# Mutating a minibinder against a Pleosporales protease domain protein

A methionine in a surface loop stands out at this site, in the company of serines, glycines and a few charged side chains. It belongs to the target, a ubiquitin-like protease family profile domain-containing protein from Pleosporales, and the sequence here may be just one domain of it.

Target sequence: MSTVTELLEDWSIYVIMSLRGANPGFHWGLFVPTNKPQGYVWHATNVGGGWTMEEKITSGIPNSMSLCLAFKVGTVNSSNWDTLRSTLHQVPAEGQPSPNTGEDFSCRTWVEDSLLALHNASIIQLSKAIQTIEEDVLRVAESNRRPVESGTGAAMIWNQTGFTTTST

The starting design is a helical minibinder of 73 residues: GLSDEEIEAALRRIPKARLRELARNADDPELSGFFRFIFENDLDITAEEVVRRMSPEVREAFARLLRENPDVQ

A model of the two together, with the target as the first chain:
């Protein structure tokens, strides 16, 4: 069995899905390993009493106690790295409904709006409607909730664009 | 008490579902609040980082939790 760190690819762009402590559902974010286990994380958070976007450099994702799924959506390189970061910083994260779907703001809608922004900036190419991607990542992450919650399994890493079962 | 390494090992050994159950059932609001905050809002938390964030009060509460629940040791 390959470790999570071994399966992650430097300079791949991942949607990450993590447990929300005792709560149902998942916390959503984006992750780009740059020198694994180190990489950049972006996510919307409201721990300070209002929504904001956090960008941070961390080595904690591969061995996170909460990570259920990292799903590859594309790659980034030196020619578009700055554009990726500026694009993510321009996605509204202040709690307003999603401009793309009209849904109330959440960590999920921020990630979905961010994926559309990256697609529109030609950094990634989404092969499916965002709602289909949402359904697929939720199903896979939910299938891995119990193993991660119980400490008997590790995060699933999906390095293909589109769903294939690759948890080996 | 317990060393950082002993606490890290306990955090890795105890299933996360059990930690969530113990945090919910704890009669210790600092320990309950600490785990709820960490698990609800942190994508990149490791056992080492959990230990780094523990106050002396939370460390003592966790050690007491382990003593009172020998089945998780």
């Amino acid at each position: 069995m390959s470790t999570v760190t071994e399966l992650l690819e430097d300079w791949s762009i991942y949607v990450i899905m993590s447990l929300r402590g005792a709560n149902p559902g998942f916390h959503w974010g984006l992750f780009v390993p740059t020198n694994k286990p180190q990489g950049y994380v972006w996510h919307a958070t409201n721990v300070g009493g209002g929504w904001t976007m956090e960008e941070k450099i961390t080595s904690g994702i591969p061995n996170s106690m909460s990570l259920c799924l990292a799903f590859k959506v594309g790659t980034v390189n030196s020619s578009n790295w700055d554009t990726l970061r500026s694009t993510l910083h321009q996605v509204p994260a202040e709690g307003q409904p999603s401009p793309n779907t009209g849904e109330d703001f959440s960590c999920r809608t921020w990630v979905e709006d961010s994926l559309l922004a990256l697609h529109n900036a030609s950094i990634i190419q989404l092969s499916k409607a965002i709602q289909t991607i949402e359904e697929d990542v939720l199903r896979v992450a939910e299938s891995n909730r119990r193993p991660v919650e119980s400490g008997t399994g590790a995060a699933m890493i999906w390095n293909q664009t589109g769903f294939t079962t690759t948890s080996t | 008490g317990l060393s950082d390494e002993e606490i890290e090992a306990a955090l890795r050994r105890i299933p996360k579902a059990r930690l969530r159950e113990l945090a919910r059932n704890a009669d210790d609001p600092e320990l309950s609040g600490f785990f709820r905050f960490i698990f609800e809002n942190d994508l990149d938390i490791t056992a080492e980082e959990v230990v780094r964030r523990m106050s002396p009060e939370v460390r003592e509460a966790f050690a007491r939790l382990l003593r009172e629940n020998p089945d998780v040791q």

All structures and outcomes below are computed predictions, plausible but never verified by measurement. Each round mutates the best design so far, called the baseline, and is judged against it. Mutated positions always belong to the binder.

## T to S at position 46, A to P at position 47

The binder's loop residue T46 rests on target G60 and N63, while A47, in helix 4, grazes target M65. How would you describe the impact of serine and proline here on binding?

Negative, most likely. The model cannot place this variant with confidence. Proline restricts the backbone and may disturb the junction of loop and helix, but this round does not separate the two mutations. The starting design remains the baseline.

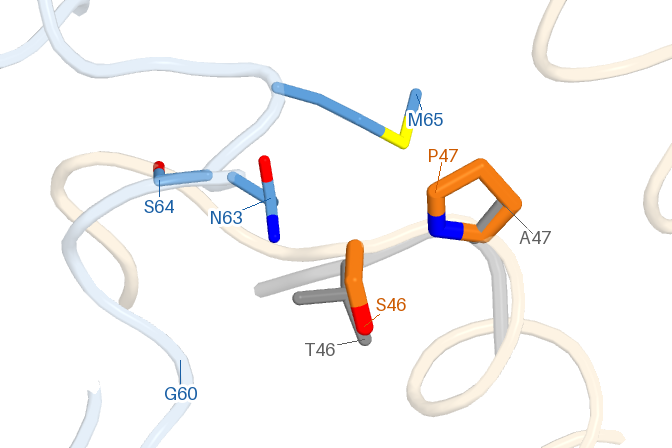
T to S at position 46 and A to P at position 47 are laid onto the earlier pose near target G60, N63 and M65, with old side chains gray, new ones orange and target residues blue. These views use one predicted model apiece and draw its polar contacts as dashes; only those that persist from model to model count as bonds in the text.

## K to L at position 16, D to A at position 42

Binder K16, in helix 2, touches target M65, V148 and E149 and shares a backbone hydrogen bond with E149. Binder D42, in a loop, forms a salt bridge with target K56. Does replacing both charges make the design less effective at binding?

No, it is predicted to be more effective, and both mutations enter the baseline. L16 keeps only the backbone bond, and A42 brushes target S66. Elsewhere, binder I45 gains a backbone hydrogen bond to target S64, binder D44 leaves target I61, and binder R53 comes near the similarly charged target K56. The added bond may help, though neither mutation can be credited alone.

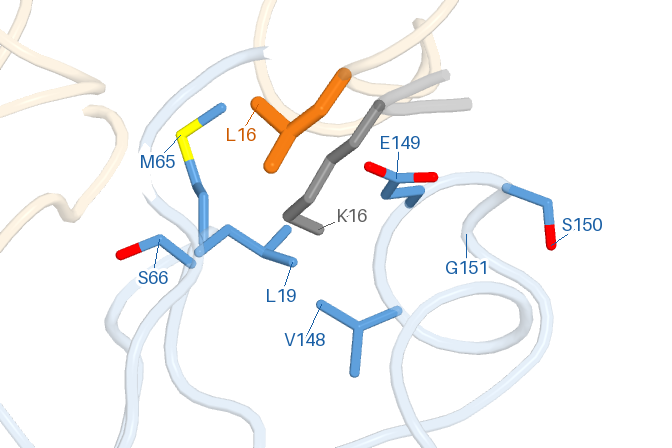
K to L at position 16 is shown with target M65, V148 and E149.

## I to V at position 45

Binder I45 lies in a loop, its backbone hydrogen-bonded to target S64 and M65, and it also leans against M65. Is binding impaired by valine?

Not at all; it is expected to improve, and V45 joins the baseline. Both hydrogen bonds survive while the packing against M65 goes. Perhaps a smaller branched side chain lets the two backbones meet more comfortably.

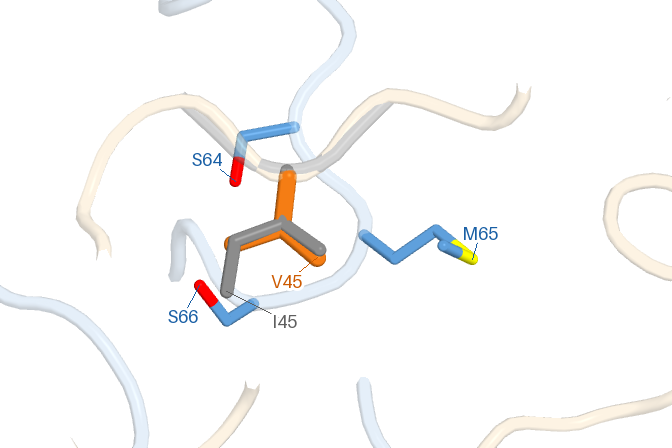
I to V at position 45 is shown with target S64, M65 and S66.

## V to Y at position 45

Binder V45 holds target S64 and M65 through its backbone. Does tyrosine raise, lower or preserve binding?

It lowers predicted binding sharply, and no reliable pose emerges. A large aromatic ring probably lacks room where the chains run so close. V45 stays.

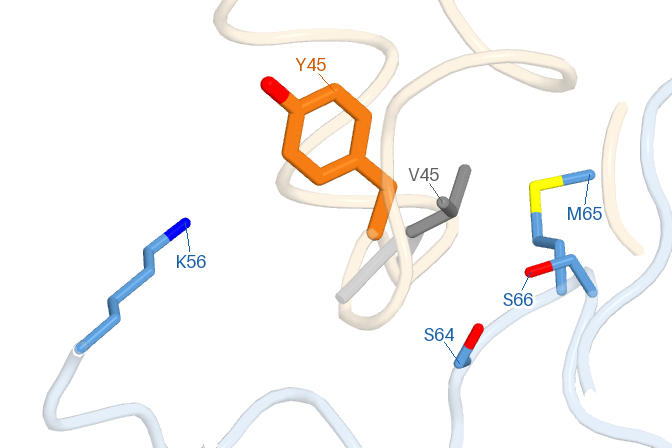
V to Y at position 45 appears beside target K56, S64 and M65.

## L to F at position 11, L to V at position 16

Binder L11, in helix 1, just reaches target M65, and binder L16 bonds to the backbone of target E149. How would you describe the effect of this pair on binding?

Strongly negative, most likely, and the complex becomes uncertain. Phenylalanine may crowd its neighbors, and valine suits a helix less well than leucine, so either could be responsible. Both leucines are retained.

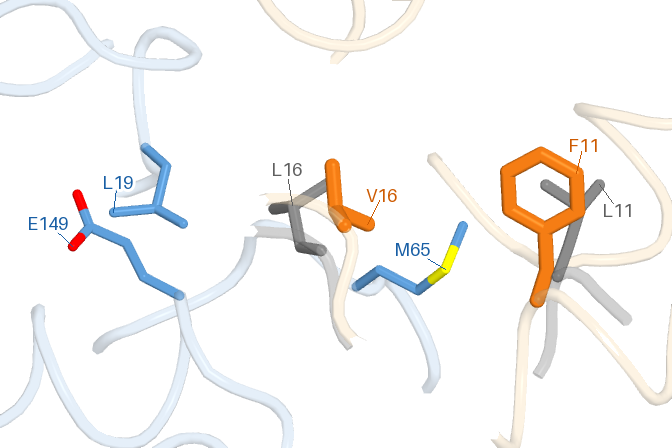
L to F at position 11 and L to V at position 16 appear with target L19, M65 and E149.

## R to P at position 53

Binder R53, in helix 4, sits near another positive charge, target K56. Does proline render the binder less effective?

Yes, far less effective in the prediction, with no dependable placement on the target. Removing a repulsion sounds useful, but proline lacks the amide hydrogen needed within a helix and probably distorts this one. The baseline keeps R53.

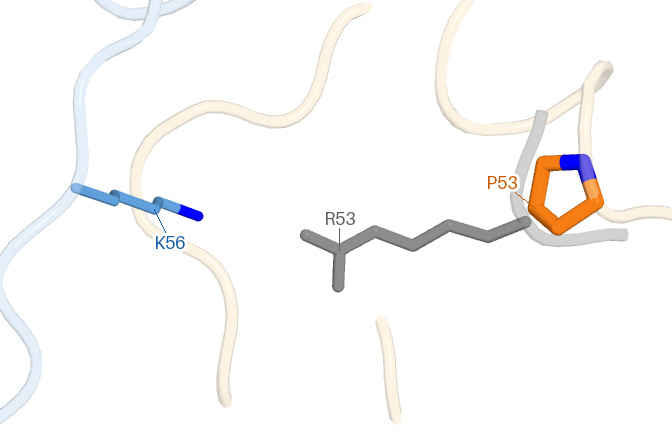
R to P at position 53 is shown with target K56.

## E to N at position 40, D to L at position 44

Binder E40, in helix 3, lies against target R20 and hydrogen-bonds to target N23. The binder's loop residue D44 makes a salt bridge with target K56, hydrogen-bonds to target T58, and touches T58 and G60. Is binding impaired by these mutations?

Yes, severely, according to the model, which finds no convincing pose. Leucine cannot reproduce the polar contacts of aspartate, a plausible cause that this pairing cannot establish. Neither mutation is kept.

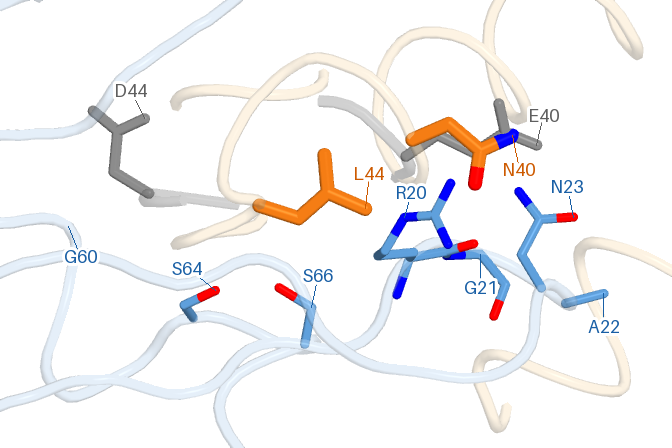
E to N at position 40 and D to L at position 44 are laid onto the earlier pose near target R20, N23, G60 and S64.

## E to K at position 40

Binder E40 still meets target R20 and N23. Does reversing its charge raise, lower or preserve binding?

It greatly lowers computed binding and leaves the binder's position unresolved. Lysine would bring a positive charge toward the target's arginine, so repulsion is a reasonable inference. E40 remains.

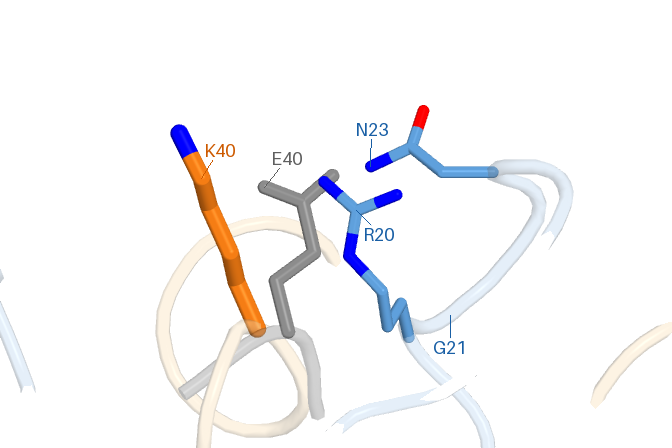
E to K at position 40 appears beside target R20, G21 and N23.

## D to T at position 44, V to H at position 45

Binder D44 engages target K56, T58 and G60, while binder V45 bonds to target S64 and M65. How would you describe the impact of changing both?

Very negative for binding, most likely, with no trustworthy complex to inspect. Threonine gives up the charge that pairs with K56, and histidine puts a ring in what seems a tight space. Their shares are unknown, and the baseline stands.

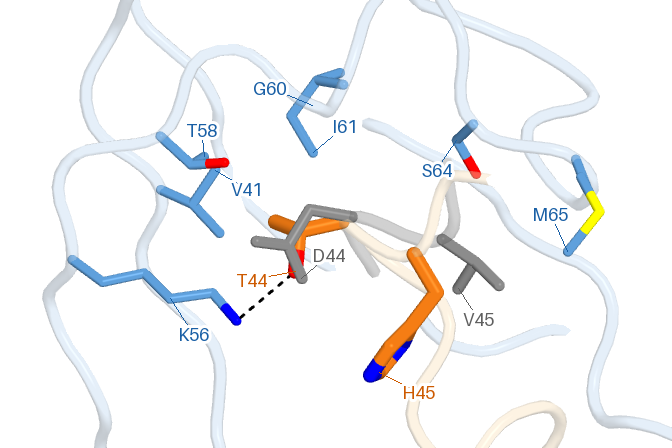
D to T at position 44 and V to H at position 45 appear with target K56, T58, S64 and M65.

## L to Y at position 11

Binder L11 makes only a glancing contact with target M65. Does tyrosine make the design less effective at binding?

Yes, it is predicted to be much less effective, and its pose is in doubt. So faint a contact hardly explains this; an aromatic ring may instead upset the packing of the binder's own helices. L11 stays.

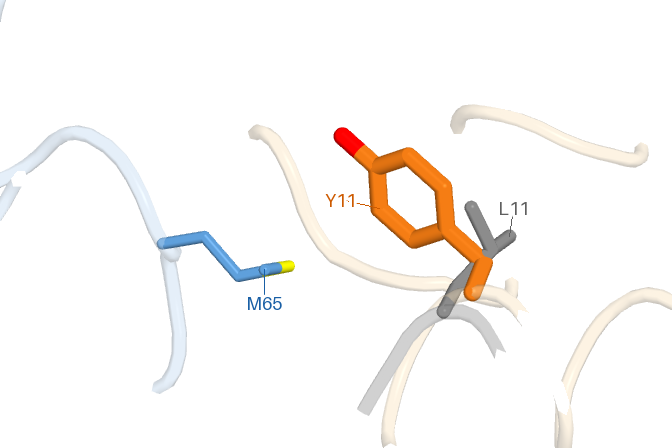
L to Y at position 11 is shown with target M65.

## E to I at position 40

Binder E40 contacts target R20 and hydrogen-bonds to target N23. Is binding impaired by isoleucine?

Yes, modelled binding is impaired, and the mutation is dropped. I40 only skims target R20, G21, N23 and H27. A hydrocarbon side chain seems a poor match for this polar patch.

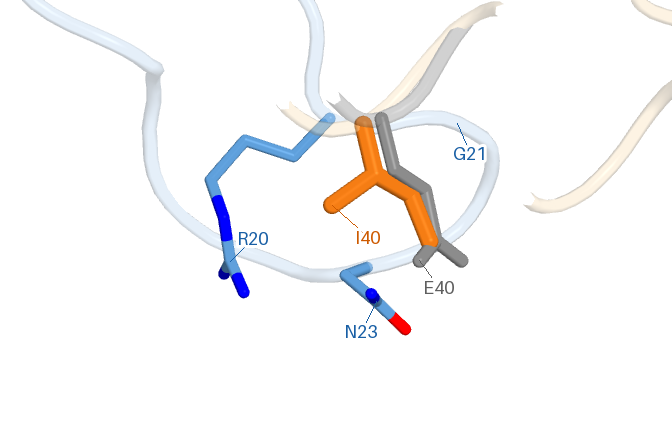
E to I at position 40 appears beside target R20, G21 and N23.

## T to S at position 46

Binder T46 sits against target G60 and N63. Does serine, on its own, raise, lower or preserve binding?

It raises predicted binding greatly, and S46 enters the baseline. Serine touches the same two residues. Binder D44 regains target I61, while binder R20 stops packing against target G21 and binder E40 loses its hydrogen bond to target N23. These shifts do not clearly explain so large a gain, though shedding a methyl group may let the loop settle better. The earlier loss alongside P47 now points toward the proline, although the baseline was different then.

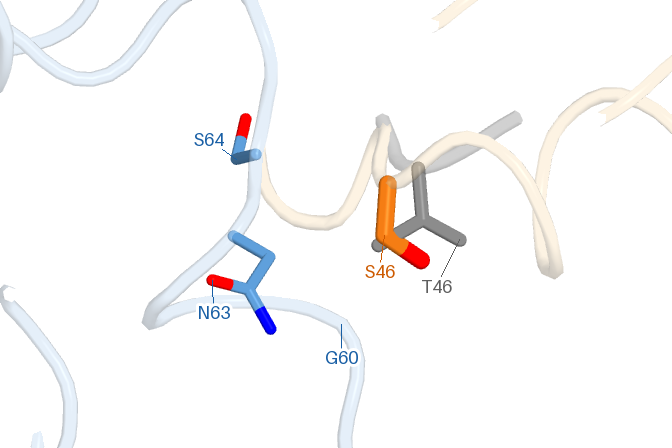
T to S at position 46 is shown with target G60, N63 and S64.

## L to F at position 43, D to E at position 44

The binder's loop residue L43 nestles against target I16, H27 and H43, with a backbone hydrogen bond to target S64. Binder D44 engages target K56, T58, G60 and I61. How would you describe the impact of these mutations on binding?

Strongly negative, most likely, and the model settles on no clear arrangement. Each mutation conserves chemical character but adds size, suggesting that at least one position needs a close fit. Neither is carried forward.

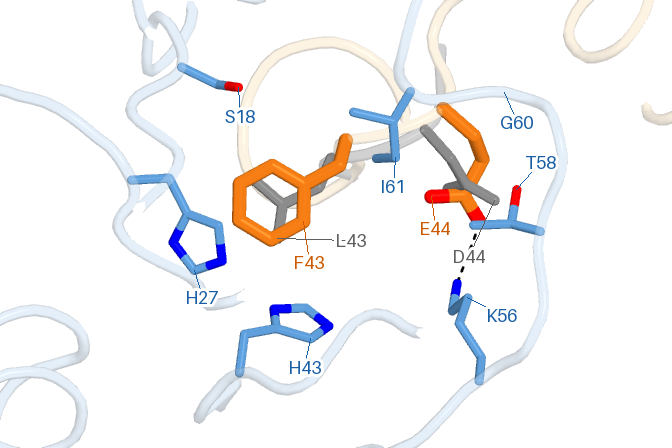
L to F at position 43 and D to E at position 44 appear with target H27, H43, K56 and T58.

## N to L at position 41

Binder N41, in helix 3, lies against target V47. Does leucine render the binder less effective?

Yes, it is expected to be far less effective, so N41 stays. L41 still touches V47, and binder R20 regains contact with target G21, but binder V45 trades its backbone hydrogen bond to target S64 for simple packing. Leucine may shift the following loop out of alignment.

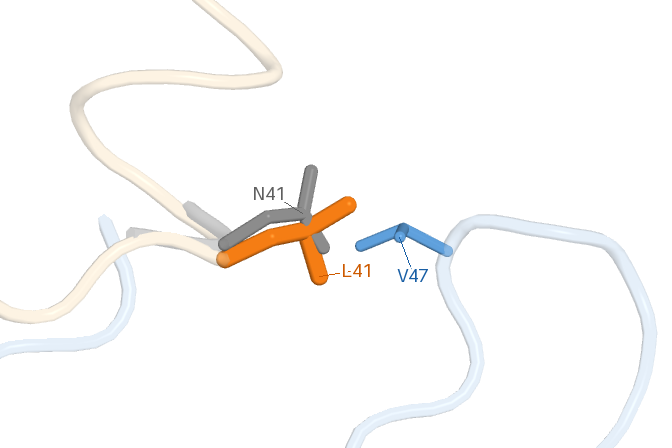
N to L at position 41 is shown with target V47.

## P to K at position 15, F to I at position 37

Binder P15, in a loop, touches target S150, and binder F37, in helix 3, rests on target V47. Is binding impaired by this pair?

Yes, computed binding weakens, and the baseline is unchanged. K15 still meets S150, but I37 scarcely reaches V47. Binder R20 gains packing and a hydrogen bond with target G21. Reduced hydrophobic contact or the loss of proline's rigidity could each account for the decline.

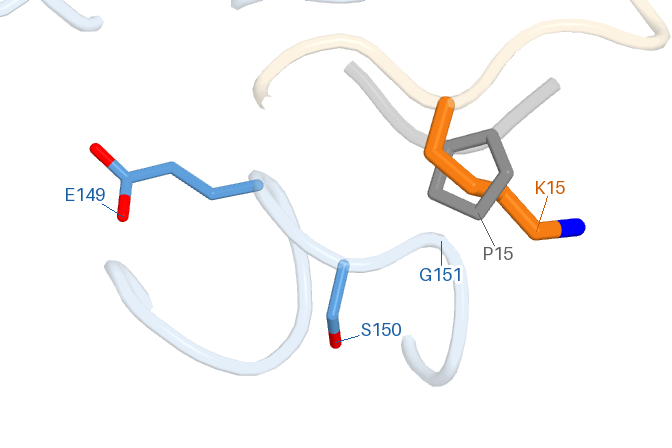
P to K at position 15 appears beside target E149, S150 and G151.

## D to S at position 44

Binder D44 pairs with the charge of target K56, hydrogen-bonds to target T58 and lies against T58, G60 and I61. Does serine raise, lower or preserve binding?

It lowers predicted binding steeply, so D44 is retained. Of those contacts, S44 keeps only I61. Binder L43 moves its backbone hydrogen bond from target S64 to target S18 and reaches target G29, while binder R20 touches target G21. This single mutation suggests that aspartate anchors the loop.

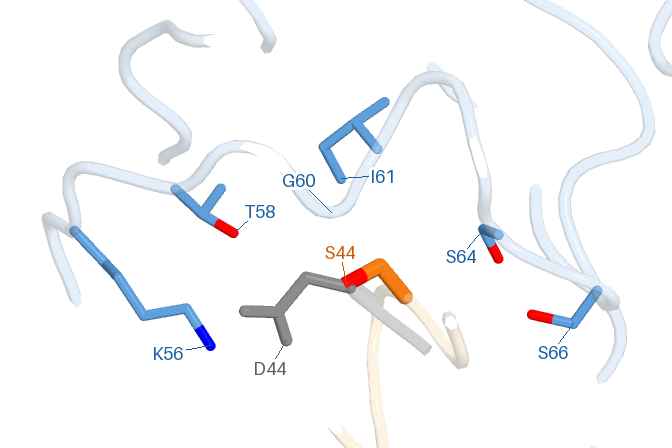
D to S at position 44 is shown with target K56, T58, G60 and I61.

## E to N at position 40

In the current baseline, binder E40 simply rests against target R20. How would you describe the impact of asparagine on binding?

Negligible, most likely, and the baseline keeps E40. N40 lightly touches target R20, G21, A22 and N23. A neutral polar residue apparently suffices here. That makes L44 the likelier cause of the earlier loss when the two were paired, although that round used another baseline.

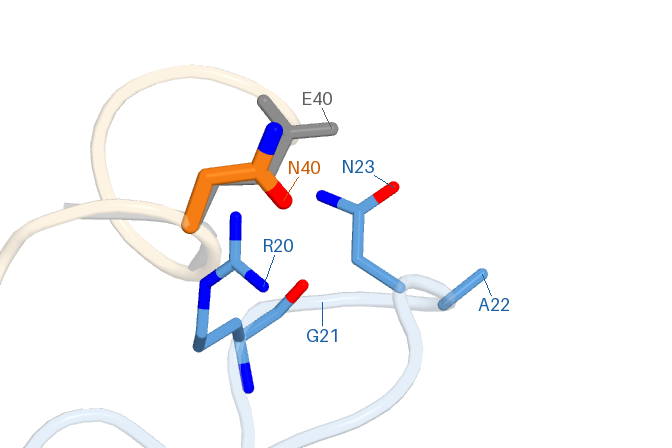
E to N at position 40 appears beside target R20, G21, A22 and N23.

## The resulting design and what this target wants

The best design carries K to L at position 16, D to A at position 42, I to V at position 45 and T to S at position 46. It is predicted to bind far better than the start, and its interface is modelled with confidence.

Final sequence: GLSDEEIEAALRRIPLARLRELARNADDPELSGFFRFIFENALDVSAEEVVRRMSPEVREAFARLLRENPDVQ

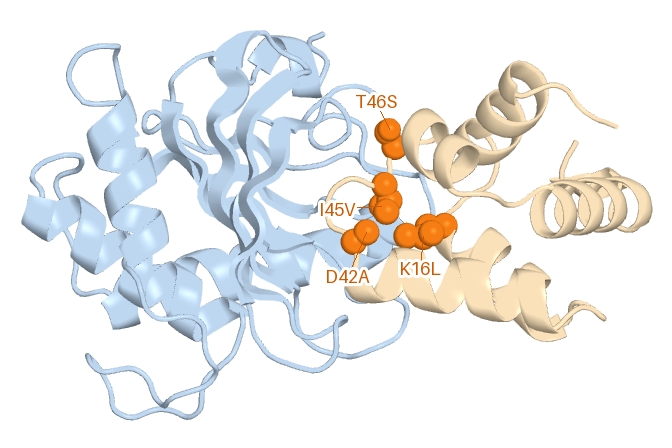
The whole final complex has the target in pale blue, the binder in pale orange and the side chains that differ from the start as orange spheres.

The predictions favor a closely fitted binder loop at positions 43 to 46. Leucine at 43 lies on target I16, H27 and H43, and aspartate at 44 pairs with target K56 and T58. A compact valine at 45 accompanies backbone bonds to target S64 and M65, and a small serine at 46 fits against target G60 and N63.

Around that loop, the favored design sets binder F39 and V50 against target M65, and binder F37 and N41 against target V47, with asparagine much preferred to leucine at 41. Target E149 is held by the backbone of binder positions 16 and 17 and by a salt bridge from binder R20. Position 40, facing target R20, does best with an acidic or neutral polar side chain.

The predictions disfavor lysine or isoleucine at 40, replacing the aspartate at 44, bulky rings at 11 or 45, and proline in helix 4. Where the two backbones meet, they favor modest trimming of side chains over added bulk.